# A minibinder against a Bacteroidota DUF4468 protein

The target is a DUF4468 domain-containing protein from Bacteroidota. The binder covers a broad, mostly helical surface that takes in a hydrophobic stretch near the N-terminus, a short strand and several charged patches.

Target sequence: MKMKLQLLTIFSMFCLVVSGQDYNLAFRDVTQQLLTIDELDQRYRIQIDETISRFGNNSKESKALFKNMKTADSLNLIQVETIIDRYGWIGADKIGSQANTTLFMVIQHAELPTQIKYLPIMRAAVKEGNAKAGSLALLEDRVALKQGKKQIYGSQVSWNMQTNEKFVAPLEDPDNVDKRRAEAGLPSLQDYLTELDMKWDVEKYKKEMPAIEEAFFKKKNKIN

Starting binder, 90 residues: MEYYFGEYQPWLKANLKPLLGEPPETVRELIREKASQMSPEKRRLFRLFLLKLAKFLERKARRAKSPEEAAYYRGLRDVAREEAEKIGRE

Backbone model:
């Protein structure tokens, strides 16, 4: 029986079961709101690989997908900012793991000024048990890269959709990345990269890193 | 256009957590019930989600602490993959 689920209207296609998730009835409406935000946050992202494969990255289909995603991200951010500003970073013990993760995902998909604003808030949330250390690691990496610094945990991969080339974005101290990932509760870098059909060869990466840094940061600077 | 991936692990982990401990055939019934209530367009998106979940479950199985745990994750992976394939044939 799904006693907790019967108190929520579940519209998200990604929410299979709420059974076993704890949530506080006082946060019922916010939980439902965040689950709706989760569906929109992921609706377009789940389609990226198939759309690029079928139509190419310069197609009207791909352009429409990215435009819709950007619009969704902006709308979701307004709501998540309101929630965090009003209630703080709400723990999974109150809203469940899926809604709790949505707070992070929306910030992860925001622009740099927003990410800088919420990074210390998320750090405090992790110390309080209201956010996951692994999620914080991903936000730390994205902020570092956007600031022209190397990432810490190797969570960000650059993908050239024209050539289908993928590379781990510039990474600090590649020899010890798995130690840092383990401390944040993340699987090994190779385990992650296997999902992207990539192999992790730290010695090859170290040889390529000057070129990777130039390509990644030079392109970012020109776009910005 | 260049796009860089963030790791999906936190999102997929959050989606998996409520299912842990359920027998694979119970999860199959939940997936089928959910899919039956979706429009054709939503079912197509749901298929993509199930395929990503299956890949994540295989990764969990490879790092499992015991053969029993690995078999459990692979049972869930097979359910997600098989139900996704079923939707793809519609």
């Amino acid at each position: 029986m799904k006693m907790k689920l019967q108190l929520l209207t579940i519209f998200s296609m990604f929410c299979l079961v709420v059974s076993g998730q704890d949530y506080n009835l006082a946060f019922r409406d916010v939980t439902q709101q965040l689950l709706t935000i989760d569906e929109l946050d992921q609706r377009y992202r789940i389609q990226i690989d198939e759309t690029i494969s079928r139509f190419g990255n310069n197609s009207k289909e791909s352009k429409a997908l990215f435009k819709n995603m950007k619009t969704a991200d902006s709308l979701n951010l307004i709501q998540v900012e309101t929630i965090i500003d009003r209630y703080g970073w709400i723990g999974a013990d109150k809203i469940g793991s899926q809604a709790n993760t949505t707070l992070f995902m929306v910030i992860q998909h925001a622009e740099l000024p927003t990410q800088i604003k919420y990074l210390p808030i998320m750090r405090a949330a992790v110390k309080e048990g209201n956010a996951k250390a692994g999620s914080l690691a991903l936000l730390e990496d994205r902020v570092a890269l956007k600031q022209g610094k190397k990432q810490i945990y190797g969570s960000q991969v650059s993908w050239n959709m024209q050539t289908n080339e993928k590379f781990v974005a510039p990474l600090e101290d590649p020899d010890n990345v798995d130690k840092r990932r383990a401390e944040a509760g993340l699987p090994s870098l190779q385990d992650y990269l296997t999902e992207l059909d990539m192999k992790w060869d730290v010695e090859k990466y170290k040889k390529e890193m000057p070129a990777i840094e130039e390509a990644f940061f030079k392109k970012k600077n020109k776009i910005n | 256009m260049e796009y860089y991936f963030g790791e999906y692990q936190p999102w997929l982990k959050a989606n998996l957590k409520p299912l842990l401990g359920e027998p694979p055939e119970t999860v199959r019934e939940l997936i089928r019930e959910k899919a039956s209530q979706m429009s054709p367009e939503k079912r197509r998106l749901f298929r993509l989600f199930l395929l990503k979940l299956a890949k994540f479950l295989e990764r969990k199985a490879r790092r499992a602490k015991s053969p029993e745990e690995a078999a459990y994750y692979r049972g869930l992976r097979d359910v997600a993959r098989e139900e996704a394939e079923k939707i793809g044939r519609e």

All structures and effects on affinity come from computation, not experiment. Each variant is compared with the parent sequence, the best design up to that point. Changes are always in the binder, and the residues they contact are the target's.

## The N-terminal segment and the flanking helices

The first variant has methionine in place of Phe5, phenylalanine in place of Lys17 and glutamine in place of Leu45. It is expected to reduce affinity greatly. In the parent, Phe5 lies against the target's Val157, Trp159 and Leu196, Lys17 sits near target Lys132, and Leu45 covers target Met13. The variant cannot be placed reliably, so the cause is unclear.

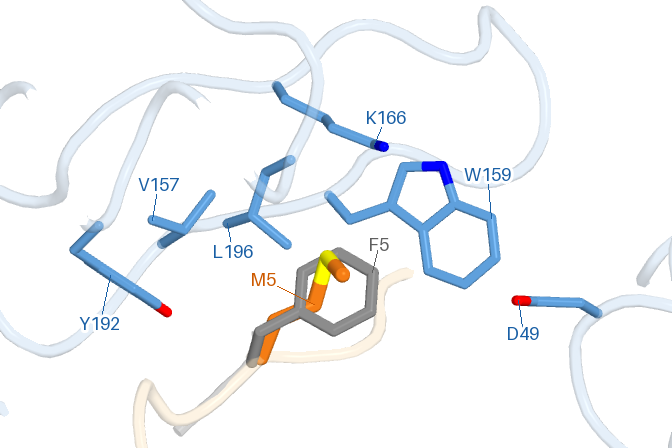
Methionine in place of Phe5 near target Val157 and Trp159, with the old side chain gray, the new one orange and target residues blue. In every panel, a dashed line is a polar contact in that particular model; the text follows the consensus of the predictions, so the two can differ.

Threonine in place of Tyr4, histidine in place of Tyr8 and isoleucine in place of Phe49 are expected to reduce affinity. The binder shifts, and Thr4 leaves target Ser158 for the C-terminal tail. His8 finds no lasting partner, while the smaller Ile49 trades target Leu16 for Ile46.

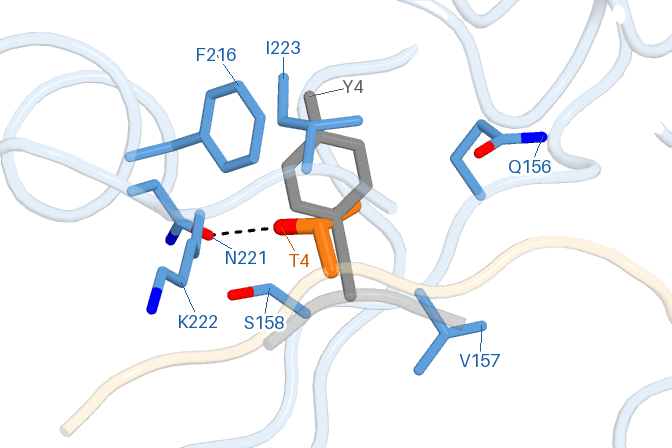
Threonine in place of Tyr4, with target Ser158, Phe216 and Asn221 to Ile223.

With leucine in place of Lys34, valine in place of Leu48 and isoleucine in place of Arg59, a steep drop in affinity is expected. No dependable pose emerges. The aliphatic replacements cannot reproduce Lys34's hydrogen bonds to the target backbone at Ser12 and Cys15, or Arg59's salt bridge to target Glu195. Valine also shortens the side chain facing target Ile46 and Gln47.

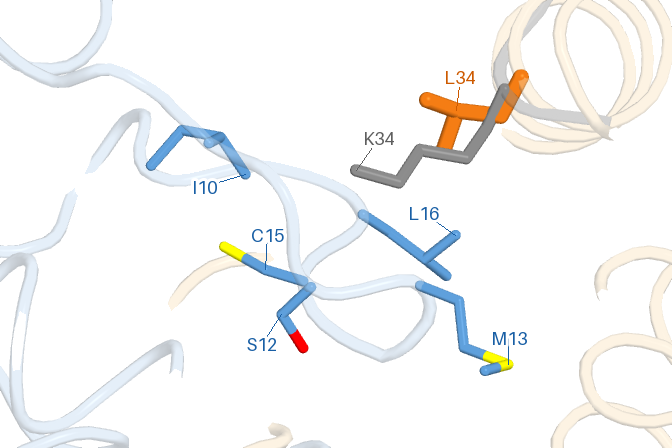
Leucine in place of Lys34, overlaid on the parent's pose, with target Ser12, Met13, Cys15 and Leu16.

## The face of helix 1

Methionine in place of Gly6, with tyrosine in place of both Trp11 and Arg59, is expected to leave affinity about the same, and the parent stays. Tyr11 still meets the target's Phe14 and Gln42 but loses Ile46, Met105 and the hydrogen bond to Asp38. Tyr59 rests on target Glu195 without a salt bridge, and Met6 only grazes the surface. A new salt bridge from binder Glu7 to target Arg142 may offset these losses.

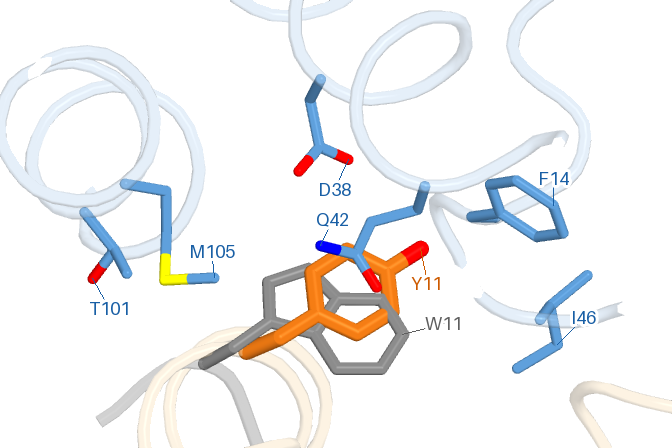
Tyrosine in place of Trp11, with target Phe14, Asp38, Gln42 and Ile46.

Aspartate in place of Glu7 and leucine in place of Trp11 are expected to lower affinity. Asp7 pairs with the target's His109 and Arg142 but gives up packing on Leu138 and Tyr192. Leu11 has no ring to reach target Phe14 and no donor for Asp38. Either shortening could be responsible.

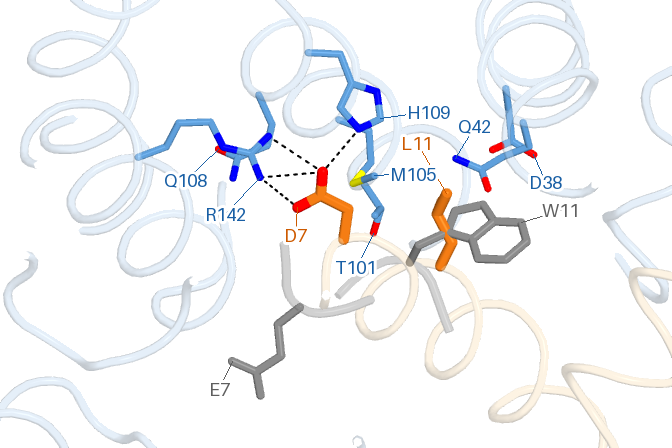
Aspartate in place of Glu7 and leucine in place of Trp11, with target Asp38, Gln42, His109 and Arg142.

Next come leucine in place of Lys17 and histidine in place of Pro18, and affinity is expected to fall. Leu17 removes a positive charge near target Lys132 but makes no stable contact. His18 hydrogen-bonds to the backbone of target Gly20, surrendering proline's packing on Val17 and Gln21.

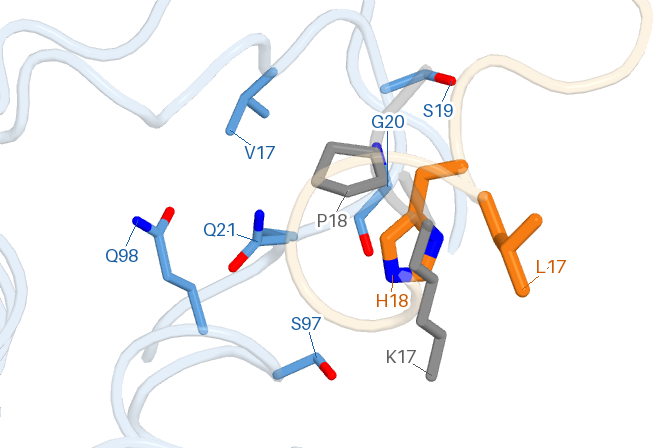
Leucine in place of Lys17 and histidine in place of Pro18, with target Val17, Gly20, Gln21 and Ser97.

## Helices 1 and 3

Leucine in place of Met38 and phenylalanine in place of Leu48 are expected to weaken binding. Leu38 keeps the contact with target Met13. Phe48 leaves the target's Ile46 and Gln47 for Glu50, probably a poorer partner for a nonpolar ring.

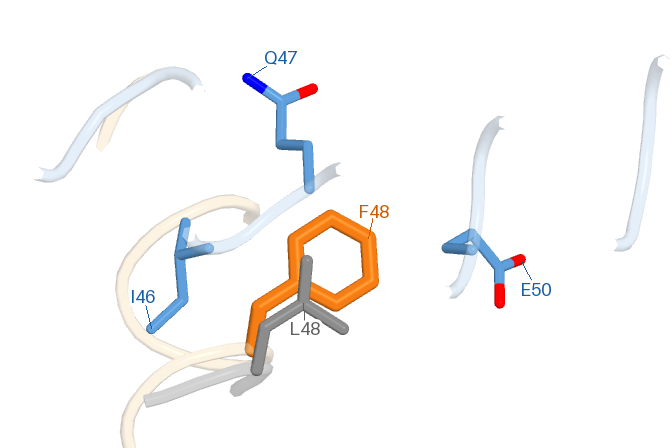
Phenylalanine in place of Leu48, with target Ile46, Gln47 and Glu50.

Reduced affinity is also expected from tyrosine in place of Ala14 and lysine in place of Arg59. Tyr14 adds a hydrogen bond to target Thr101, and Lys59 moves the salt bridge to target Asp197. However, the binder shifts and loses hydrogen bonds to target Ser158 and Met161. The ring may be too bulky where alanine lies close against Ser97, Gln98 and Thr101.

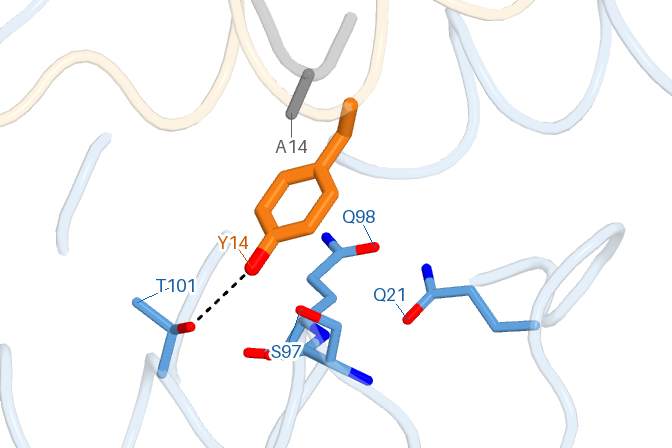
Tyrosine in place of Ala14, with the parent overlaid on the new pose, beside target Ser97, Gln98 and Thr101.

Arginine in place of Phe5 and glutamate in place of Lys17 are expected to enhance affinity, and this variant becomes the parent. Glu17 hydrogen-bonds to target Ser97 and replaces a like charge near Lys132 with an opposite one. Arg5 makes little contact, but the binder shifts so that Tyr4 takes over the packing on target Val157 and Trp159. The charge reversal plausibly helps, though it is not tested alone.

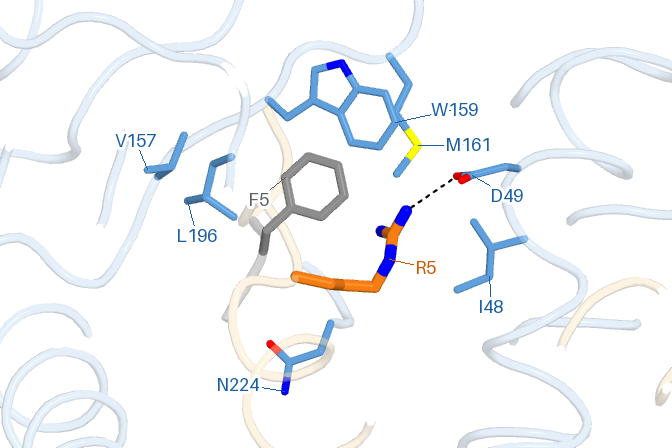
Arginine in place of Phe5, with target Ile48, Val157, Trp159 and Leu196.

## Around the target's N-terminal stretch

Proline in place of Trp11 and methionine in place of Lys34 are expected to reduce affinity sharply. No trustworthy pose is found. Proline removes the indole that bonds to target Asp38 and may distort helix 1. Methionine lacks the amino group that Lys34 offers to the target backbone at Thr9, Ser12 and Cys15.

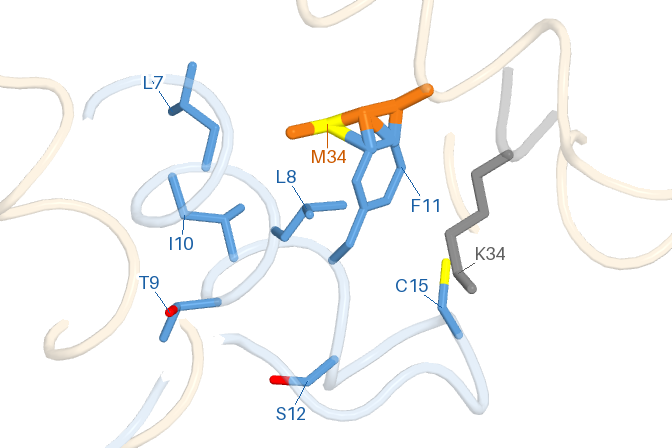
Methionine in place of Lys34, with target Thr9, Ser12 and Cys15.

A large loss of affinity is expected with asparagine in place of Ala14 and tyrosine in place of Leu45. Asn14 exchanges close packing for hydrogen bonds to target Ser97 and Thr101, and Tyr45 leaves target Met13 for Arg43. The binder shifts, and Tyr4 loses much of its packing. As with tyrosine, a larger residue at position 14 may cost more than its hydrogen bonds return.

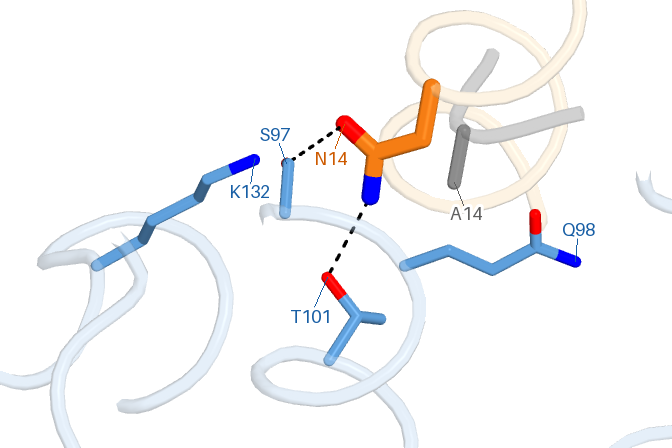
Asparagine in place of Ala14, with target Ser97, Gln98 and Thr101.

Glycine in place of Gln9 and methionine in place of Phe46 are expected to diminish affinity. Gln9 rests on the target's Tyr192 and Glu195, and Phe46 on its Met13 and Leu16, but neither replacement holds a contact. In the shifted pose, Trp11 also loses target Phe14 and Ile46.

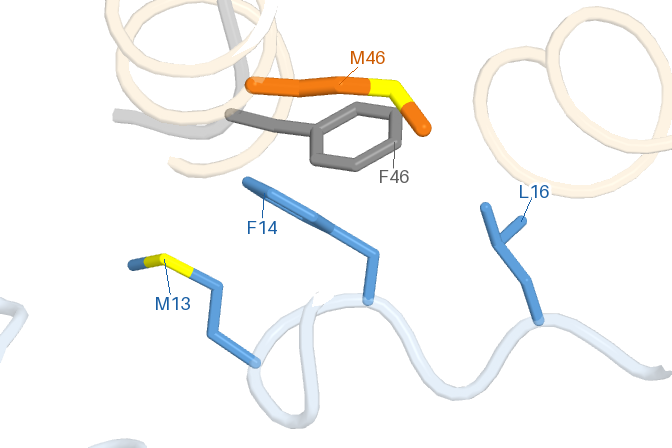
Methionine in place of Phe46, with target Met13, Phe14 and Leu16.

On its own, leucine in place of Lys34 is expected to reduce affinity greatly. The hydrogen bonds to the target backbone vanish, the pose shifts, and Leu34 meets the target's Leu7, Leu8 and Phe11 instead. Although these side chains are hydrophobic, the stretch seems to need a donor for its carbonyls, consistent with both earlier variants lacking this lysine.

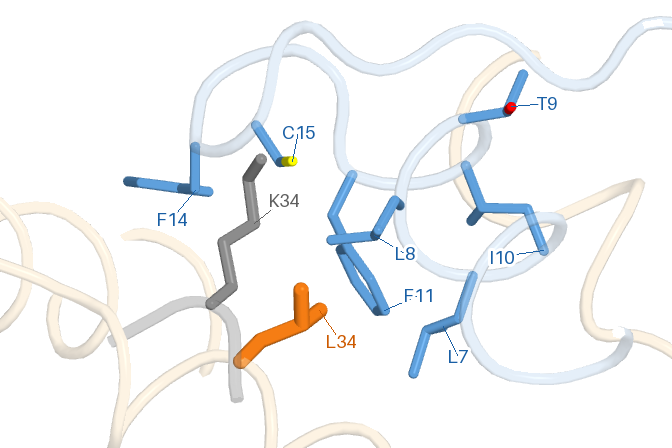
Leucine in place of Lys34, with target Leu7, Leu8 and Phe11.

## The N-terminal loop and helix 1

Proline in place of Glu2, asparagine in place of Tyr4 and isoleucine in place of Pro10 are expected to enhance affinity, and all are carried forward. Pro2 loses the contacts with target Trp159 and Met161. Asn4 gives up aromatic packing but touches target Gln156 and bonds to the backbone of Val157. Ile10 keeps target Leu138 and exchanges Phe104 for Met105. Isoleucine may suit this nonpolar patch and the helix better than proline, but the three effects cannot be separated.

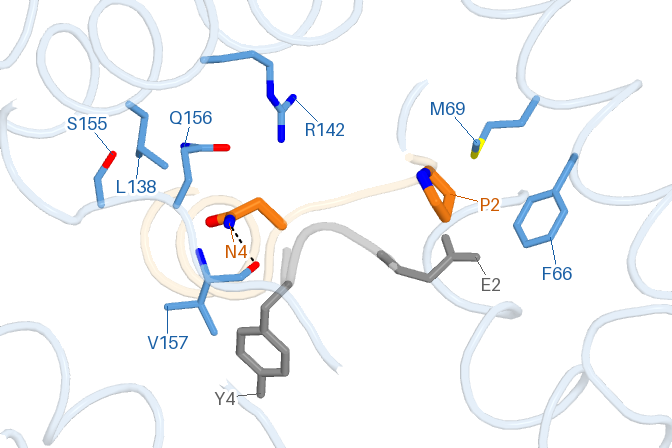
Proline in place of Glu2 and asparagine in place of Tyr4, with target Phe66, Gln156 and Val157.

For leucine in place of Gly6 and phenylalanine in place of Lys52, the expectation is reduced affinity. Leu6 gains packing on target Tyr192 and Leu196, and Phe52 meets target Ile46. Lys52's salt bridge to target Asp49 is lost, which may outweigh both gains.

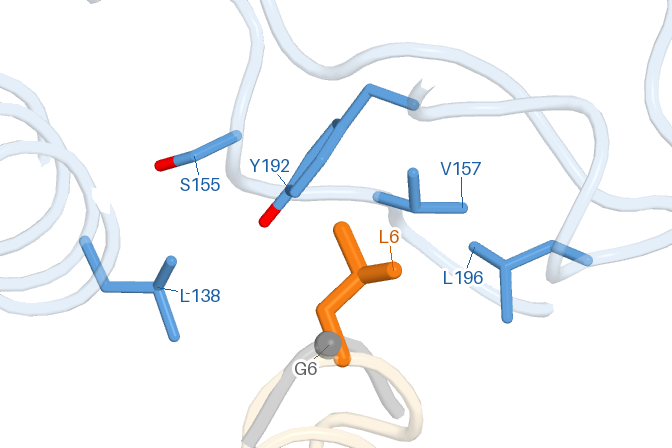
Leucine in place of Gly6, with target Tyr192 and Leu196.

Phenylalanine in place of Asn15 is expected to enhance affinity, giving a new parent. Asparagine offers a hydrogen bond to target Gln98, whereas the ring lies against Gln98 and also reaches the target's Phe14 and Leu16. This is the only change, and covering those hydrophobic side chains is the likely reason for the gain.

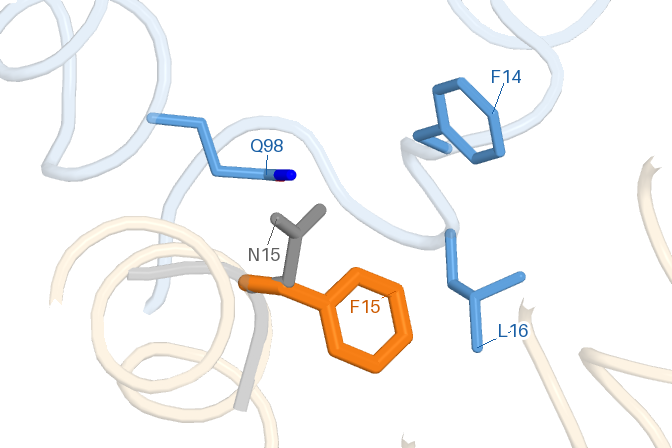
Phenylalanine in place of Asn15, with target Phe14, Leu16 and Gln98.

Threonine in place of Arg5, tyrosine in place of Gly6 and aspartate in place of Glu17 are expected to leave affinity essentially unchanged, so they are not kept. Thr5, like arginine, hardly meets the target. Tyr6 spreads over the target's Leu138, Tyr192, Glu195 and Leu196, but the shorter Asp17 loses the salt bridge that Glu17 now makes to target Lys132. Gain and loss may cancel.

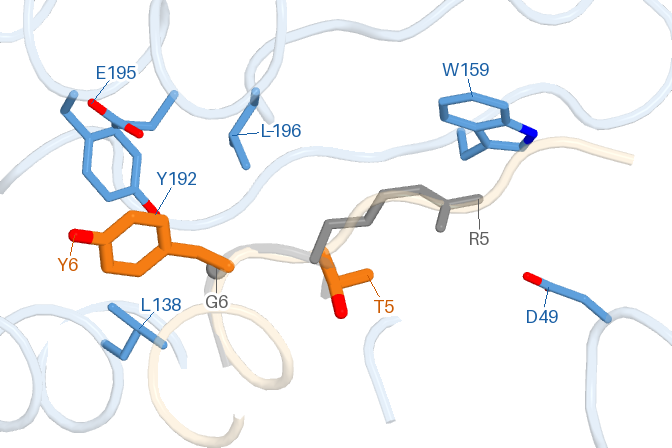
Threonine in place of Arg5 and tyrosine in place of Gly6, with target Leu138, Tyr192, Glu195 and Leu196.

## What the target asks of a binder

The best design carries Pro2, Asn4, Arg5, Ile10, Phe15 and Glu17. Its interface is modelled with confidence, and its affinity is expected to be far higher than that of the starting binder.

Final binder: MPYNRGEYQIWLKAFLEPLLGEPPETVRELIREKASQMSPEKRRLFRLFLLKLAKFLERKARRAKSPEEAAYYRGLRDVAREEAEKIGRE

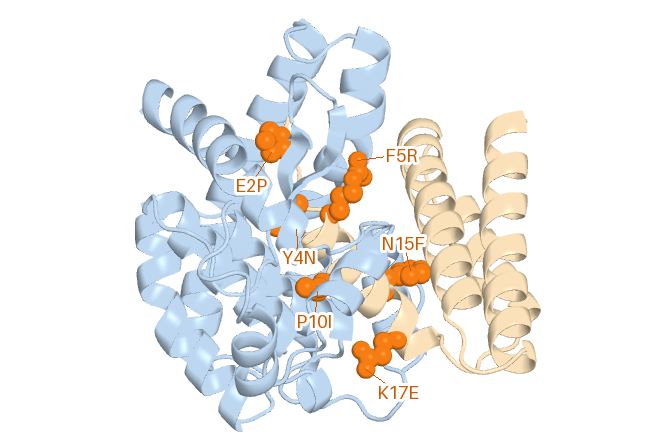
The final complex, with the target pale blue, the binder pale orange and the side chains that differ from the start as orange spheres.

The predictions favor a hydrophobic cover for the target's Met13, Phe14, Leu16 and Ile46, supplied by the binder's Trp11, Phe15, Leu45 and Phe49. The firmest evidence, from single changes, supports phenylalanine at binder position 15 and lysine at 34, where it donates hydrogen bonds to the target backbone.

Grouped changes suggest a large aromatic residue at binder position 11, a small one at 14, and an aliphatic one at 10 against target Met105 and Leu138. Around these, the models favor complementary charges: binder Glu7 with target Arg142, Glu17 with Lys132, and Lys52 with Asp49. They argue against a nonpolar residue at 34, extra bulk at 14, 45 or 48, and new packing bought at the price of an existing salt bridge.